Researcher: How does a small protein cover a patch of greasy side chains while also satisfying the charges and backbone groups around it? That is the problem on the hydrolase TatD from Bacillariophyta, where our sequence may be a single domain.

The target sequence: MIKENPLVVSVGECGLDYNRNFSTKKQQRYAFREQVKLACELQMPLFLHEREAHKDLLEILDDVTAENLTLPPIVVHCFTGTEEEALTYISRGYFIGFTGTICKRDRGAHLRDLLPKIPLERIMIETDAPFMNFKKGRKSSEPIDVVDVARKIGQVLAIPFEEVAGTTFKTTSSFFRLD

The starting minibinder: MSLFERLKEIAKELLESDDDEVIIVNIRGFEFEVTKEGIVMHPISNGSILGYMPVSALGLKRKR

The predicted pose of the binder on its target:
Amino acid sequence: MIKENPLVVSVGECGLDYNRNFSTKKQQRYAFREQVKLACELQMPLFLHEREAHKDLLEILDDVTAENLTLPPIVVHCFTGTEEEALTYISRGYFIGFTGTICKRDRGAHLRDLLPKIPLERIMIETDAPFMNFKKGRKSSEPIDVVDVARKIGQVLAIPFEEVAGTTFKTTSSFFRLD
Amino acid sequence: MSLFERLKEIAKELLESDDDEVIIVNIRGFEFEVTKEGIVMHPISNGSILGYMPVSALGLKRKR
Repeated sequence: MIKENPLVVSVGECGLDYNRNFSTKKQQRYAFREQVKLACELQMPLFLHEREAHKDLLEILDDVTAENLTLPPIVVHCFTGTEEEALTYISRGYFIGFTGTICKRDRGAHLRDLLPKIPLERIMIETDAPFMNFKKGRKSSEPIDVVDVARKIGQVLAIPFEEVAGTTFKTTSSFFRLD
Repeated sequence: MSLFERLKEIAKELLESDDDEVIIVNIRGFEFEVTKEGIVMHPISNGSILGYMPVSALGLKRKR
């Protein structure tokens, strides 16, 4: 089965990672461009990964738009970039995804500083950590969980945890067309 | 009924029961895990949690 193909490829993570470079930049750009075109054709939301490739990411998205294709909803997930990069994404109508990094004292400081400049309705949250619930067999991990992410955002923005959690939950549900 | 309303109704019924079960709802490649504490959302394809909705944000309250 082409089971490794993806709904995950269409909805799942694609993009450009110039830190790891498991493939050449040219190969990454070609693959990403084709994935964006396919997502436009199918109108499947884009869950994008970007590392050290902000300019090339935008160039490819612009090229696809210039070919008279309509971009689907876009989130730049696991965002760790600069304020300028975040505001550019927001100005284009994209969503920004934050992980537990936003809770880290040092590594998350610049992310927390930029949070007030991002509309809450454009924020999505994510973690690798398993949610502590009655789900049997799942081992806990040391990573910051999704509750901690929502709570940190609420602390920084001075809004209730429930409002952050509720708004981001609805945003993600709408983004993936689950509502 | 919307997804949000469906999940809220499940959470409400769960809060009114003596069960501590996890109720699973699968929609379009996502899994929603409903407990008495809240709702967790993640893709079925991996374990990354992409959303959390506490029961308090639904306007529901655990009773003792």

Modeller: All structures here are predicted, and every verdict on binding comes from scoring them, not from measurement. Initially, binder Ile49 pairs its backbone with target Thr127, while neighbouring strands cover target Phe169, Phe176 and Leu178. Each step is compared with the parent sequence, the best design up to that point.

Researcher: What does L3V/R28K/P54A do to the binder?

Modeller: It scores below the parent sequence. In the first helix, Val3 keeps target Leu178 but loses Asp179. Loop residue Lys28 rests against target Leu178, without the arginine's hydrogen bond to the Arg177 backbone. In the fourth strand, Ala54 trades target Phe161 and Ala165 for Glu162. The pose shifts, and no single substitution can be blamed.

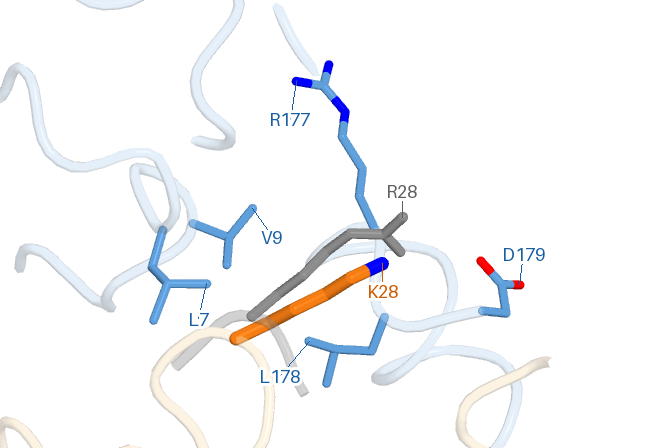
R28K near target Arg177, Leu178 and Asp179, with the old side chain gray, the new one orange and target residues blue. Only one of the repeated predictions is pictured each time, with dashes for its possible hydrogen bonds; the text follows the consensus of the predictions, so the two can differ.

Researcher: And I49V/P54E, both in the fourth strand?

Modeller: Computed binding goes down. Val49 preserves the pairing with target Thr127 and adds contact with Phe134. Glu54 still touches target Phe161, but puts a negative charge beside Glu162, which also loses its hydrogen bond from binder Ser56. Repulsion is a plausible cause.

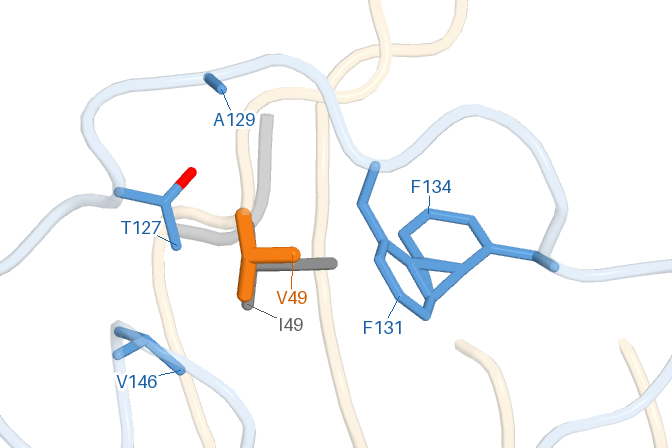
I49V with target Thr127, Phe134 and Val146.

Researcher: How does L7I/F32A fare?

Modeller: It is inferior by the score. Binder Leu7, in the first helix, and Phe32, in the second strand, both lie against target Phe169, with Phe32 also reaching Leu178. Neither replacement holds a steady contact, and the binder moves. Removing the aromatic ring probably leaves this hydrophobic surface poorly covered.

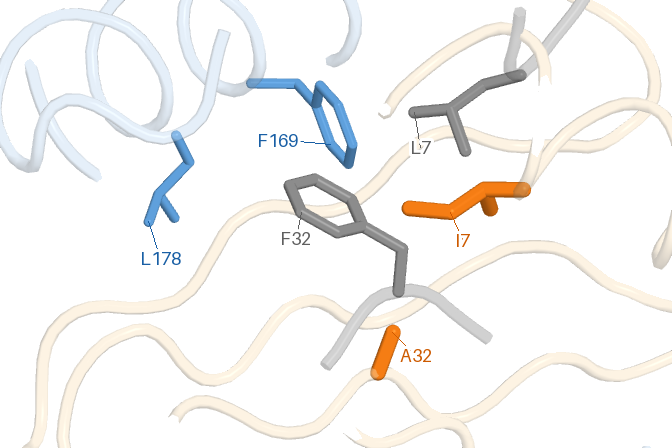
F32A and L7I beside target Phe169 and Leu178.

Researcher: What about E33Q/L50P?

Modeller: Computed binding drops steeply, and no reliable pose emerges. Binder Glu33, in the second strand, has no steady contact beforehand, whereas Leu50 lies against target Glu126 and Phe176. Proline lacks a backbone NH and fits strands poorly, so it may disrupt the adjacent pairing with the target.

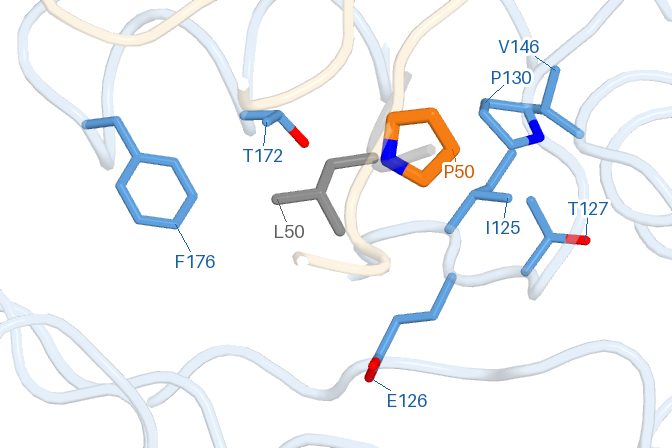
L50P with target Glu126, Thr127 and Phe176.

Researcher: What happens with N26Y/I27K, in the first strand?

Modeller: This scores above the parent sequence, and both substitutions carry forward. Where Ile27 only grazes target Leu178, Lys27 rests against it and hydrogen-bonds to its backbone. Lysine's long hydrocarbon stem and polar tip suit that double role. Tyr26, like the asparagine, has no steady contact, though its contribution cannot be separated.

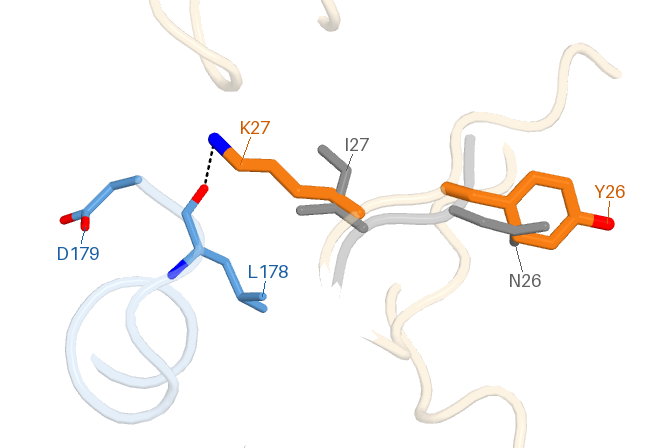
I27K and N26Y near target Leu178 and Asp179.

Researcher: And H42R/P43M/G47N?

Modeller: It is superior by the score and becomes the parent sequence. None of the old residues has a steady contact. Now, with the pose adjusted, third-strand Met43 reaches target Val11 and Phe176, fourth-strand Asn47 meets Phe131, and Arg42 brushes that same ring. The wider coverage of hydrophobic surface probably helps, although the credit belongs to the set.

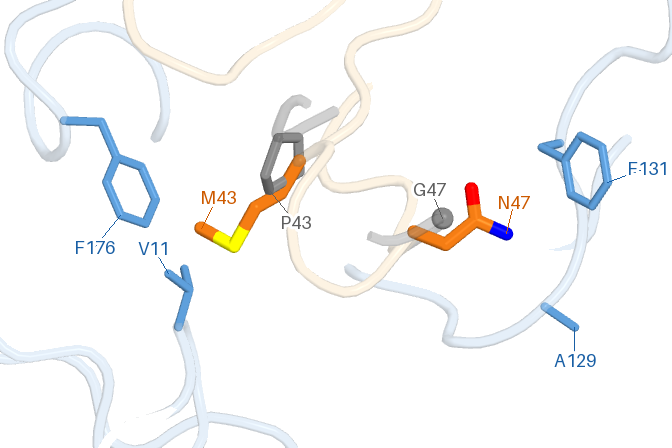
G47N and P43M with target Val11, Phe131 and Phe176.

Researcher: Where does L50V/A57L/K63R land?

Modeller: Below the parent sequence by the score. Binder Leu50 now spans target Phe47, Glu126 and Phe176, and the shorter valine exchanges these for Thr172. Loop residue Leu57 touches target Glu162 as alanine does, but binder Ser56 loses its hydrogen bond there and Pro54 leaves target Ala165. Position 63 stays clear of the target.

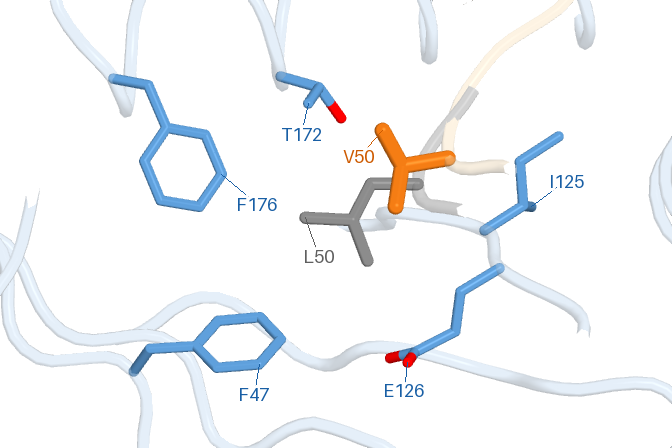
L50V with target Phe47, Glu126, Thr172 and Phe176.

Researcher: What comes of L3K/M41K?

Modeller: It is far inferior by the score. Lys3 hardly reaches target Leu178. In the third strand, Met41 lies against target Phe169 and Thr172; lysine keeps touching Phe169 and hydrogen-bonds to its backbone, Thr172 and Ser173, while the pose shifts. Those bonds may not repay the cost of burying a charge, though Lys3 could contribute too.

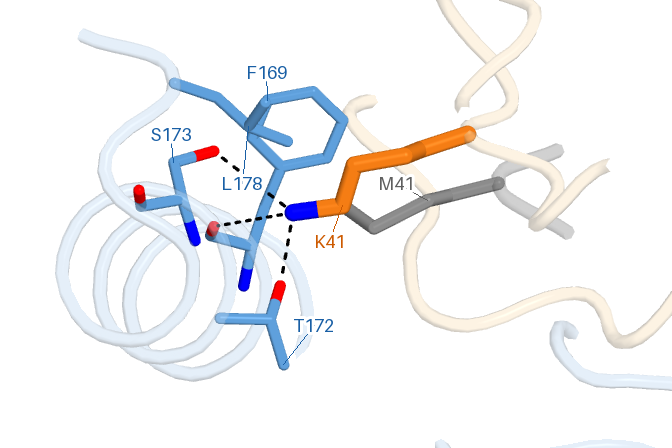
M41K with target Phe169, Thr172 and Ser173.

Researcher: How about S45A/L50V/V55I?

Modeller: Computed binding is essentially unchanged, so the parent sequence stays. Loop residue Ala45 loses the serine's contact with target Val11, and position 55 has no steady contact either way. Val50 again moves to target Thr172, while binder Met43 picks up Phe47, perhaps compensating. Valine is therefore tolerable at 50 in this company.

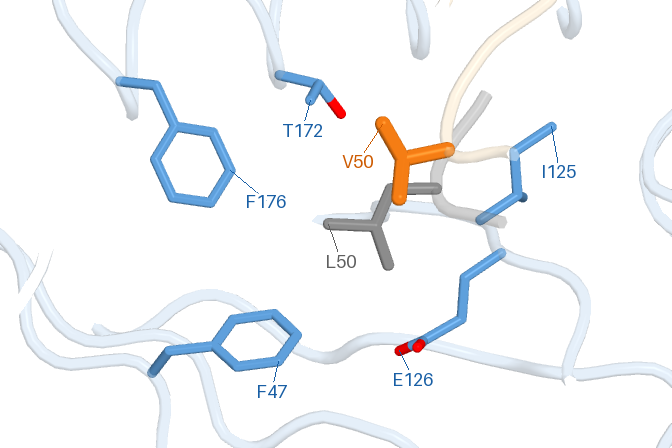
L50V among target Phe47, Thr172 and Phe176.

Researcher: And L50V/A57L by themselves?

Modeller: The pair scores below the parent sequence. Val50 makes the same exchange, the pose shifts, and again binder Ser56 and Pro54 lose target Glu162 and Ala165 respectively. Those losses appear in both Leu57 variants but not in the previous step, suggesting that leucine is too bulky beside this target helix, at least alongside Val50.

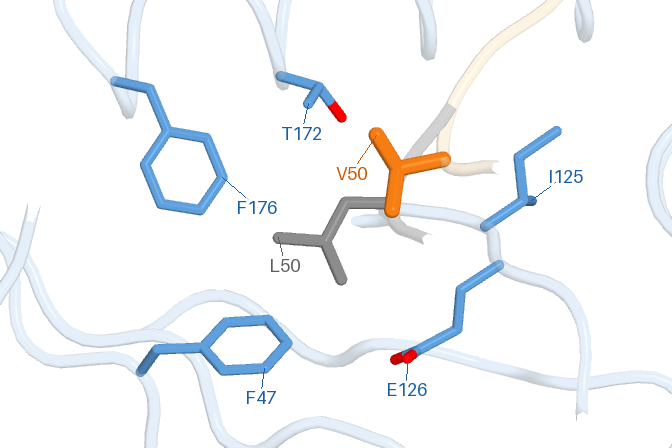
L50V near target Glu126, Thr172 and Phe176.

Researcher: What does D19E/I39A/N46S give?

Modeller: It is level by the score. Third-strand Ala39 retains only a glancing contact with target Phe169, but binder Leu7 gains contact with that ring. In the loops, Ser46 loses faint contacts with target Val11 and Phe47, and position 19 remains uninvolved. Binder Tyr26 takes over Lys27's hydrogen bond to target Leu178, so neighbours seem able to compensate.

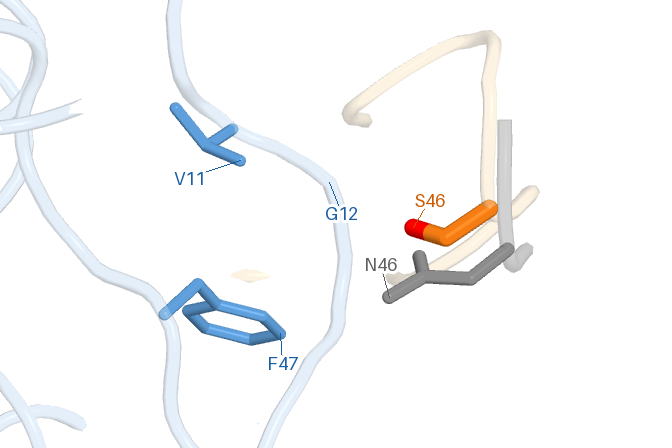
N46S near target Val11 and Phe47.

Researcher: And S45A/S48A?

Modeller: Computed binding holds about steady, despite a shift in pose. Ala45 again lets go of target Val11. In the fourth strand, Ser48 skims target Thr127 and Asp128, and alanine skims only Thr127. Neither hydroxyl appears important.

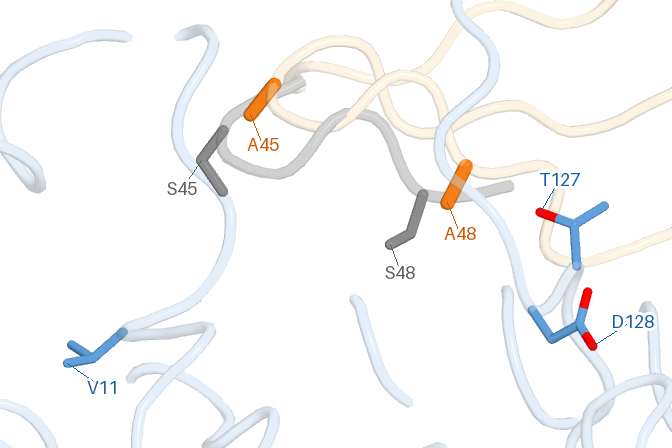
S45A and S48A with target Val11, Thr127 and Asp128.

Researcher: How does F4Y/E37R compare?

Modeller: It scores about even with the parent sequence. Helical Tyr4 lies against target Lys170 just as phenylalanine does. Loop residue Glu37 hydrogen-bonds to target Ser140, whereas arginine merely brushes Ser140 and Ser141. That bond seems dispensable, perhaps because water can replace it.

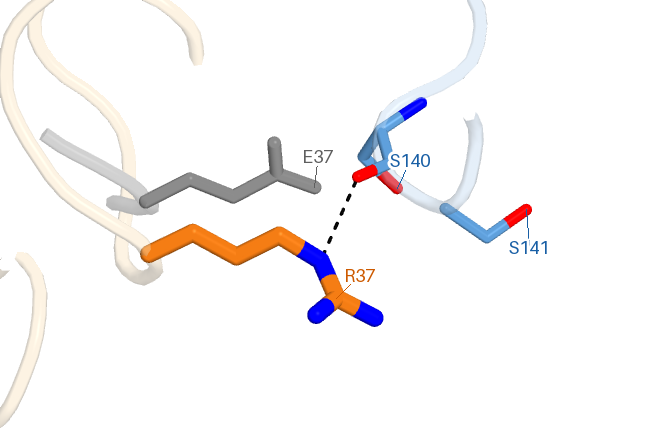
E37R beside target Ser140 and Ser141.

Researcher: What about K27Y/E33S/M53I?

Modeller: Computed binding goes down. Tyr27 touches target Leu178 without the lysine's backbone hydrogen bond. Ser33 forfeits the salt bridge that Glu33 makes with target Arg138 in this parent sequence. Fourth-strand Ile53 keeps target Gly166 and Phe169 but lacks methionine's reach to Lys170. Any of these losses could matter.

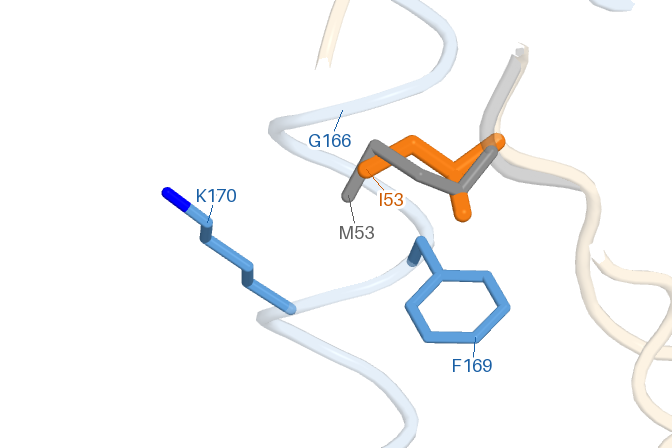
M53I with target Gly166, Phe169 and Lys170.

Researcher: And F4Y/K27N/L50E?

Modeller: This combination is inferior by the score. Tyr4 keeps its contact with target Lys170, and Asn27 preserves the hydrogen bond to Leu178. Glu50 gives up leucine's hydrophobic contacts and brings a negative charge close to target Glu126, as the pose shifts. That mismatch is the likeliest explanation.

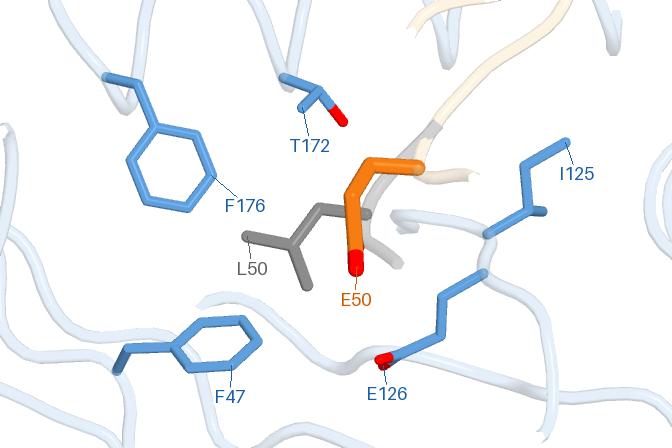
L50E with target Phe47, Glu126 and Phe176.

Researcher: What does N46Q/I49V do?

Modeller: It scores much the same as the parent sequence. Gln46 makes firmer contact with target Phe47, and Val49 keeps both the Thr127 backbone pairing and contact with Val146. Binder Ser56 loses its bond to target Glu162, so that loss alone need not be costly. Valine's tolerance here also points to Glu54 as the earlier problem in I49V/P54E.

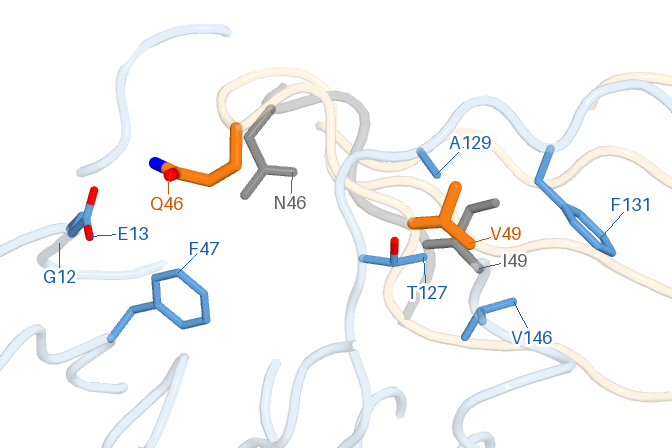
I49V and N46Q with target Phe47, Thr127 and Val146.

Researcher: Which design is best overall?

Modeller: The one carrying N26Y/I27K and H42R/P43M/G47N. It scores far above the start, and its predicted interface is confident.

Its sequence: MSLFERLKEIAKELLESDDDEVIIVYKRGFEFEVTKEGIVMRMISNNSILGYMPVSALGLKRKR

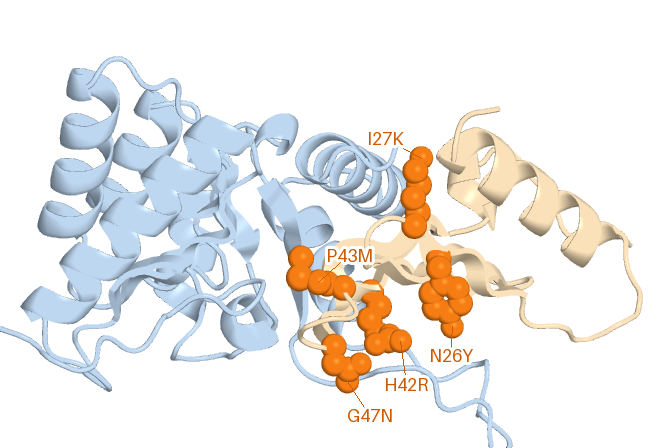
The whole final complex, with the target pale blue, the binder pale orange and side chains that differ from the start as orange spheres.

Researcher: So what does this target want from a binder?

Modeller: The predictions favor a strand paired with target Thr127 through isoleucine or valine at binder position 49, with leucine, or sometimes valine, at 50. They favor hydrophobic cover over target Phe169, Phe176 and Leu178, supplied by binder Phe30, Phe32, Met41, Met43 and Met53. Around that core, the best design has Lys27 and Arg28 bonding to target backbone, Glu33 paired with target Arg138, Asn47 against target Phe131, and Pro54 and a small Ala57 against the helix bearing target Glu162. Binder positions 37, 45, 46 and 48 appear forgiving.

Since substitutions come in groups, the cautions are inferences. The predictions disfavor proline at 50, acidic residues at 50 or 54 facing the target's glutamates, lysine at 41, stripping the ring from 32, and extra bulk at 57.